The starting design was a 73-residue minibinder modelled against an SMI1/KNR4 family protein from Caulobacterales.

Target sequence: MTIENLKQQVAAPDAPFEAFEGPWEPIEAELRTPLPQDYKDFVRLYGNGYFMEFLGIYVPRTSNPNTRFERNAPLISRMFLEAAEEDDEELTYPFWPTPSGLISFGATDNGDMLFWRAQGHPDTWRVVIWDRGLQTFEALDCDLTDFLAGLATGDIQPEAFPGDLLVCDHLFQPHTEGAGEE

Starting binder: MKLRLIAYVFSKRFRNGPPFFVEPINSDPSEEEQENLDELFALLESYGVESFEEFLDLIKNGVPEEIREVLDR

Predicted starting complex, target first:
Amino acid sequence: MTIENLKQQVAAPDAPFEAFEGPWEPIEAELRTPLPQDYKDFVRLYGNGYFMEFLGIYVPRTSNPNTRFERNAPLISRMFLEAAEEDDEELTYPFWPTPSGLISFGATDNGDMLFWRAQGHPDTWRVVIWDRGLQTFEALDCDLTDFLAGLATGDIQPEAFPGDLLVCDHLFQPHTEGAGEE
Amino acid sequence: MKLRLIAYVFSKRFRNGPPFFVEPINSDPSEEEQENLDELFALLESYGVESFEEFLDLIKNGVPEEIREVLDR
Repeated sequence: MTIENLKQQVAAPDAPFEAFEGPWEPIEAELRTPLPQDYKDFVRLYGNGYFMEFLGIYVPRTSNPNTRFERNAPLISRMFLEAAEEDDEELTYPFWPTPSGLISFGATDNGDMLFWRAQGHPDTWRVVIWDRGLQTFEALDCDLTDFLAGLATGDIQPEAFPGDLLVCDHLFQPHTEGAGEE
Repeated sequence: MKLRLIAYVFSKRFRNGPPFFVEPINSDPSEEEQENLDELFALLESYGVESFEEFLDLIKNGVPEEIREVLDR
């Protein structure tokens, strides 16, 4: 699916904040995998910002480490793997760096974690959501840009997300300098 | 390990975006859970924990007893 479907539902900003245009090779080397083309298009056109006043999508090389993709994707895997080891529990999915494991691309204000299931070609990767409240995984049959477009139209309503998500002033708001620093 | 609480610390203390000026309508934490989080955030601040990496390192490498007590609630 293409970025054009998302652009029809959620206008890209005129002046995206910290948009990432590449080079992608160093990022993909850190993650040891090619990444989806729709994600690359998204971060180039939308940049670092807030989606539906509820969730953020990590962007490579951002000045704030808390929004930086190549920092956070491994860190979220570490959080899940270490917690499961401590509790002697088995995770429903493998996690990066395990092949075909979950790779985090974002999070919500409630601490829900957004992943790709990295099975097969990157352009076929599907979204998986970890619901923090229930501590369960929800697999969706969509890629990143269809996920975001579906949230904006209401066609996709994840169990983890509030029922009034569309009650917001901005579908996408670029961050400003220093956003998320604490 | 309290993954549910640890993930909320990530979202609320080490956020990926600007904080809302009002509480989210569909906040997950109960009143008791919010009080536990407030206590935990104050403890983390008093111990100088400035990043999520430092928080995970603290948990792995020997958490102070008062922090452990909150995590284990």

The binder's first helix laid Leu3, Ile6, Ala7 and Phe10 across a hydrophobic target patch that included Ile76, Met79, Phe80, Met113 and Trp130. Its third helix covered target Leu75 and formed salt bridges alongside. All structures and outcomes here came from computational prediction, and real binding may differ.

## Round 1: L3I, F10L

In the first helix, binder Leu3 nestled among target Met79, Phe80, Ala83 and Trp130, while Phe10 met target Ile76 and Met113. The predicted binding verdict: worsened. The variant could not be placed reliably. Both swaps stayed hydrophobic, suggesting that shape mattered too.

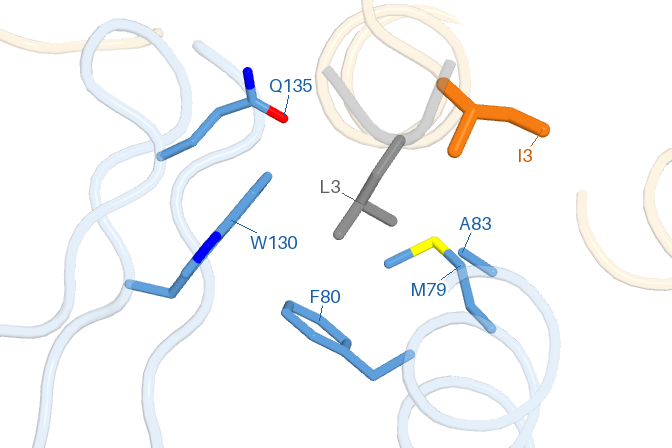
L3I on the parent's pose near target Met79, Phe80 and Trp130, with the old side chain gray, the new one orange and target residues blue. Here and below, any dashes link polar atoms that lie close in one sampled model; the text follows the consensus of the predictions, so the two can differ.

## Round 2: F10R, K12S, I25L

Binder Phe10 lay on the hydrophobic patch, Lys12 hydrogen-bonded to the backbone of target Asp109, and loop residue Ile25 had no regular partner. The swaps gave a worse predicted binder, with no dependable placement. Burying arginine's charge was a plausible cost.

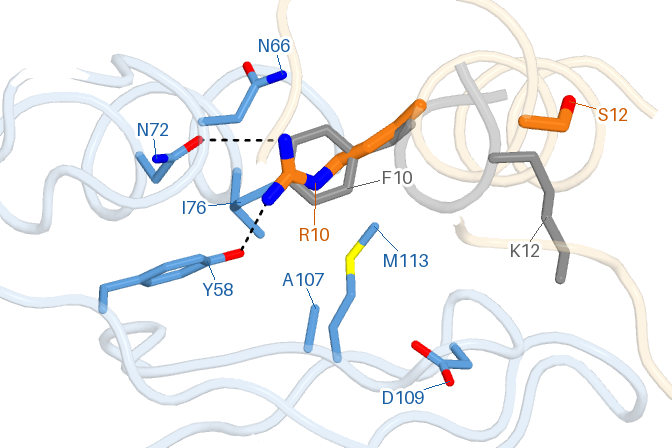
F10R and K12S near target Ile76, Asp109 and Met113.

## Round 3: A7K, L56R, D57P

Binder Ala7 sat against target Met79, Trp130 and Arg132. In the third helix, Leu56 touched target Leu75, Arg78 and Met79, and Asp57 paired with that arginine. With these swaps, expected binding got worse. The arrangement was uncertain, but the new positive charges may have repelled the target's arginines, and proline may have disrupted the helix.

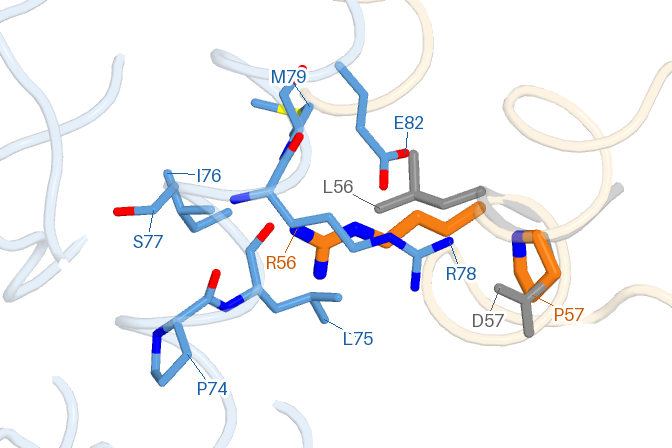
L56R and D57P on the parent's pose near target Leu75, Arg78 and Met79.

## Round 4: Y8L, S11A, P29Y

Binder Tyr8 leaned on target Asn110 and Arg132, Ser11 hydrogen-bonded to the target backbone at Asp109 and Gly111, and loop residue Pro29 made no lasting contact. The modelled verdict: greatly improved, making this the parent sequence.

Leu8 still met target Arg132, Tyr29 brushed it, and Ala11 grazed the target's Asp109 loop. Binder Phe10 gained target Tyr58 and Asn72. Smaller side chains perhaps let the first helix settle better, though no swap was tested alone.

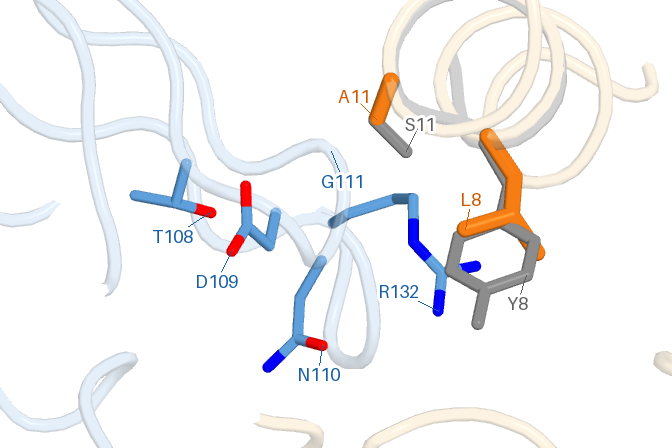
S11A and Y8L near target Asp109, Asn110, Gly111 and Arg132.

## Round 5: F14S, R15H, P18M

At the first helix's end, the backbone of Phe14 hydrogen-bonded to target Asn66, and Arg15 formed a salt bridge with target Asp109. Binder Pro18 now lacked a consistent partner. The result was a far worse predicted binder, without a reliable pose. Histidine, shorter and mostly neutral, probably could not sustain the bridge.

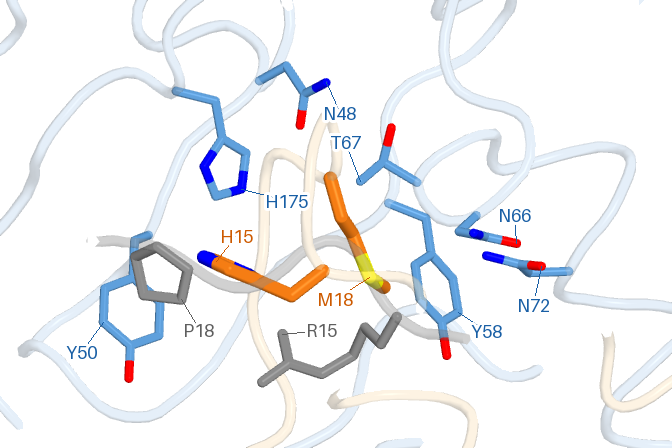
P18M and R15H on the parent's pose near target Tyr50, Tyr58 and Asn66.

## Round 6: F20P, V22G

In the binder's long loop, Phe20 had no stable target contact, and Val22 skimmed target Tyr50 and Asp109. Here, computed binding got better, and the variant became the parent sequence.

Pro20 rested against target Tyr50, which also gained a hydrogen bond from binder Arg15, while Gly22 sat free. Binder Phe10 reached target Ala107. Proline's rigidity and glycine's flexibility may together have favored a better-fitting turn.

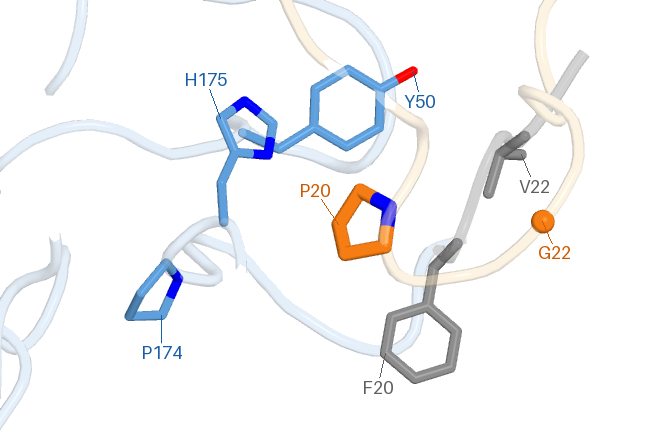
F20P and V22G near target Tyr50, Pro174 and His175, with the old binder laid onto the new pose.

## Round 7: F10M, Y29E, F52I

Binder Phe10 now touched target Tyr58, Asn72, Ile76, Ala107 and Met113. Tyr29 grazed target Asn110 and Arg132, and third-helix Phe52 covered target Leu75 and Met79. The verdict on predicted binding: worsened.

Met10 reached only target Ile76 and Met79, Ile52 made just glancing contact, and Glu29 found no partner. The aromatic rings had probably filled space that their replacements could not.

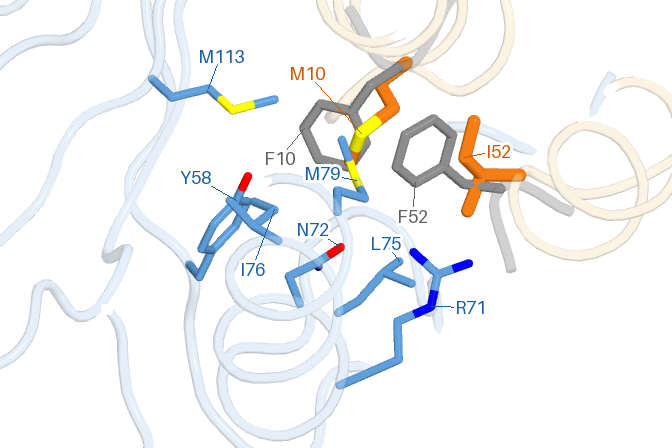
F10M and F52I near target Tyr58, Leu75, Ile76 and Met79.

## Round 8: D28R, K60R

Binder loop residue Asp28 hydrogen-bonded to target Asn110 and paired with Arg132, close to the target's like-charged Asp112. Third-helix Lys60 paired with target Glu82. The swaps brought essentially no change in predicted binding and were not kept.

Arg28 lost the salt bridge but hydrogen-bonded to target Asn110, Arg132 and Ala160. Arg60 kept its bridge while approaching the target's positive Arg78. Gains and costs may have cancelled.

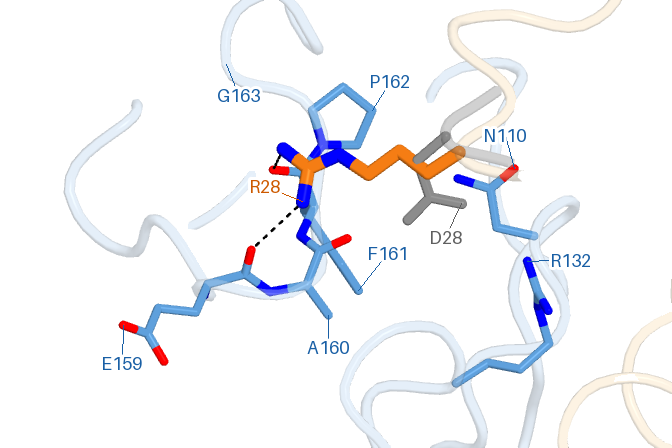
D28R near target Asn110, Arg132 and Ala160.

## Round 9: R4L, A7V, E33D

All three binder residues met target Arg132: Arg4 through its backbone, Ala7 by packing, and second-helix Glu33 through a salt bridge. When these were swapped, modelled binding got far worse, and no trustworthy pose emerged. Branched valine may have crowded the space beside target Gly111 and Trp130.

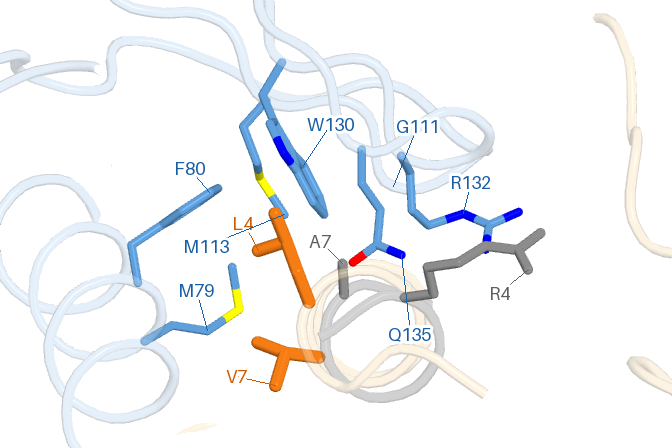
R4L and A7V on the parent's pose near target Gly111, Trp130 and Arg132.

## Round 10: K12M, F14A

Binder Lys12 still hydrogen-bonded to target Asp109, while Phe14 only brushed target Asn66. The computed binding verdict: sharply worsened.

Met12 lost the bond, Ala14 still brushed the same asparagine, and the binder shifted, separating its Phe10 from target Ala107. The shift may have mattered, but these contacts hardly explained so large a drop.

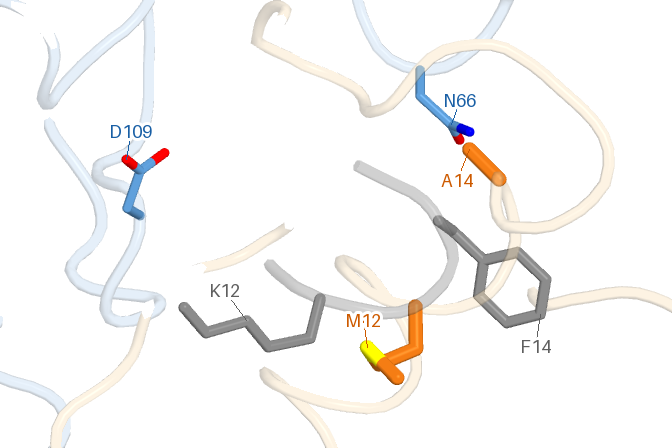
F14A and K12M near target Asn66 and Asp109.

## Round 11: L3E, N16Y, E31P

Binder Leu3 occupied the patch around target Phe80, loop residue Asn16 touched target Thr67, and Glu31 had no regular target partner. This made a much worse predicted binder, whose placement was unresolved. Glutamate likely suited the oily patch poorly, and proline could have strained the second helix.

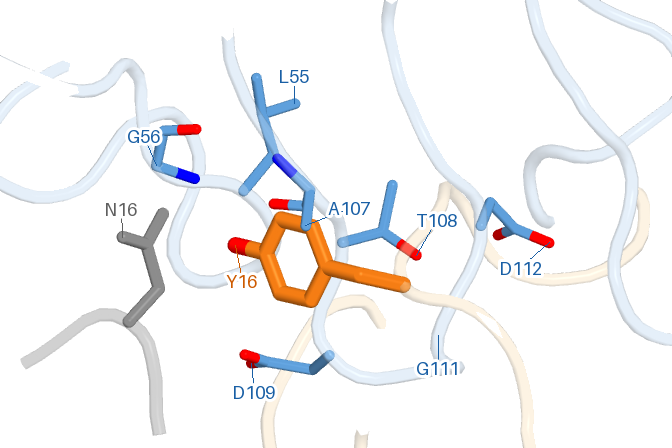
N16Y on the parent's pose near target Gly56, Ala107 and Asp109.

## Round 12: S27A, D28G, E53K

Binder Ser27 grazed target Asn110, Asp28 held target Asn110 and Arg132, and Glu53 lay against target Leu75. For this combination, expected binding got far worse, with no clear pose. Since arginine had been tolerated at position 28, lost charge alone seemed an unlikely cause. Glycine may have loosened the loop, or Lys53 may have repelled nearby target arginines.

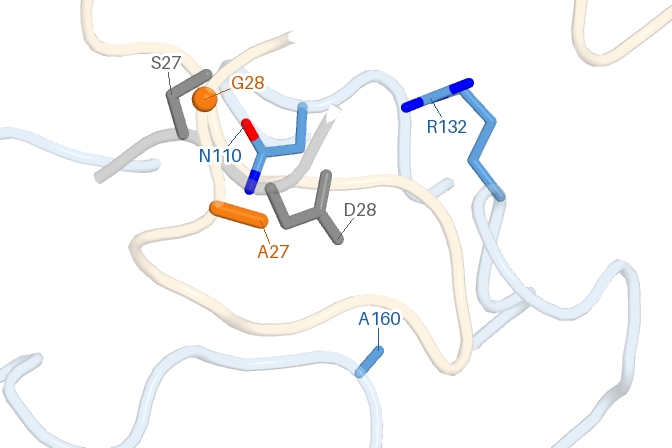
D28G and S27A on the parent's pose near target Asn110, Arg132 and Ala160.

## Round 13: A11T, R13F, E33L

Binder Ala11 touched target Asp109, Arg13 lacked a lasting contact, and Glu33 paired with target Arg132. The predicted verdict: improved, giving a new parent sequence.

Thr11 kept the Asp109 contact, Phe13's backbone hydrogen-bonded to target Asn66, and Leu33 gave up the salt bridge. The binder shifted, losing its Lys12 hydrogen bond but bringing its Phe14 onto target Gly56 and Tyr58. That added packing plausibly outweighed the lost polar contacts.

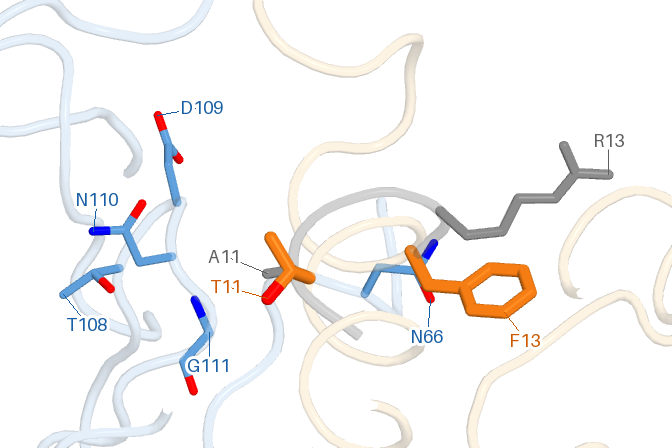
A11T and R13F near target Asn66, Thr108 and Asp109.

## Round 14: F10I, R15H, I25N

Binder Phe10 sat between target Tyr58 and Met113, Arg15 engaged target Tyr50 and Asp109, and Ile25 now lay on target Phe54 and Pro162. The swaps yielded a far worse binder in the model, with no credible placement. Losses of both hydrophobic packing and the salt bridge were likely contributors.

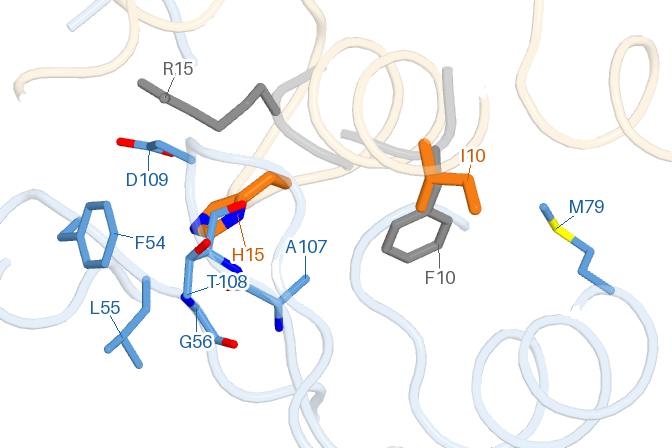
R15H and F10I near target Phe54, Met79, Ala107 and Asp109.

## Round 15: F10S, F14E

Both binder rings touched target Tyr58 and Ala107, and Phe14 also covered target Gly56 and Thr67. With this pair of swaps, predicted binding got much worse. The pose was uncertain, but a small polar group and a charge were presumably poor substitutes for broad nonpolar faces.

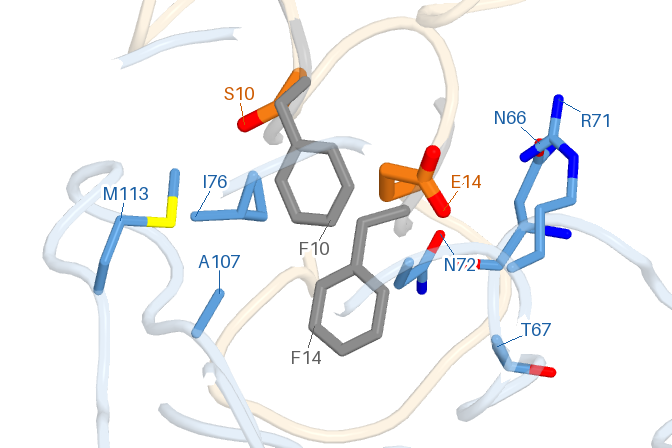
F14E and F10S on the parent's pose near target Thr67, Ile76 and Ala107.

## Round 16: F13I, F14L, N16S

Binder Phe13 bonded through its backbone to target Asn66, Phe14 lay against target Tyr58 and its surroundings, and Asn16 skimmed target Asn64 and Asn66. The modelled binding verdict: greatly worsened.

Ile13 preserved the backbone bond and Ser16 reached target Gly180 and Glu182, but Leu14 touched only target Asn66 and Thr67. Losing the ring's packing at position 14 seemed the likeliest cause.

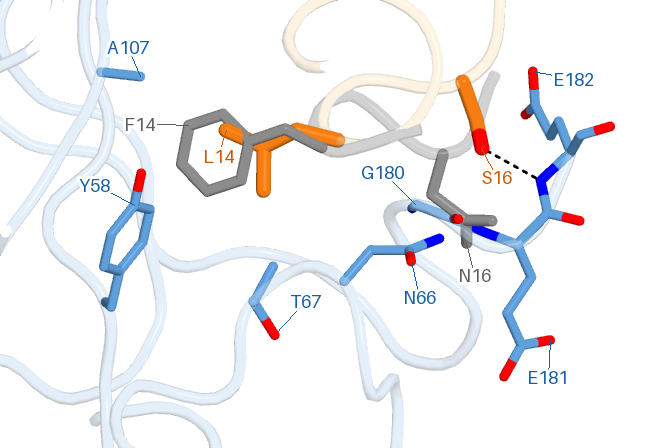
F14L and N16S near target Tyr58, Asn66, Thr67 and Gly180.

## The final design and its lessons

The best design came from round 13 and carried Y8L, S11T, R13F, F20P, V22G, P29Y and E33L. Its predicted binding was far better than the start's, and its interface was modelled with confidence.

Final binder: MKLRLIALVFTKFFRNGPPPFGEPINSDYSEELQENLDELFALLESYGVESFEEFLDLIKNGVPEEIREVLDR

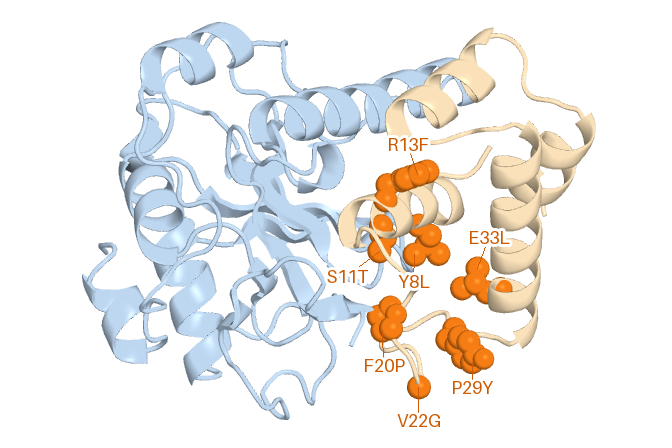
The final complex, with the target pale blue, the binder pale orange and side chains differing from the start as orange spheres.

Because swaps always came in groups, preferences at single positions remained inferences. The predictions favored a first helix with leucine at 3 against target Phe80 and Trp130, a small alanine at 7, and phenylalanines at 10 and 14 around target Tyr58 and Ala107. Beside target Asp109, they favored alanine or threonine at binder position 11 and arginine at 15.

Support came from hydrophobic binder residues, Ile25 on target Phe54 and both Phe52 and Leu56 on target Met79. Binder Asp28, Asp57 and Lys60 added salt bridges to target Arg132, Arg78 and Glu82, respectively. The predictions argued against charges on the hydrophobic patch, extra bulk at binder position 7, prolines within helices and, most consistently, removing the rings at 10 and 14.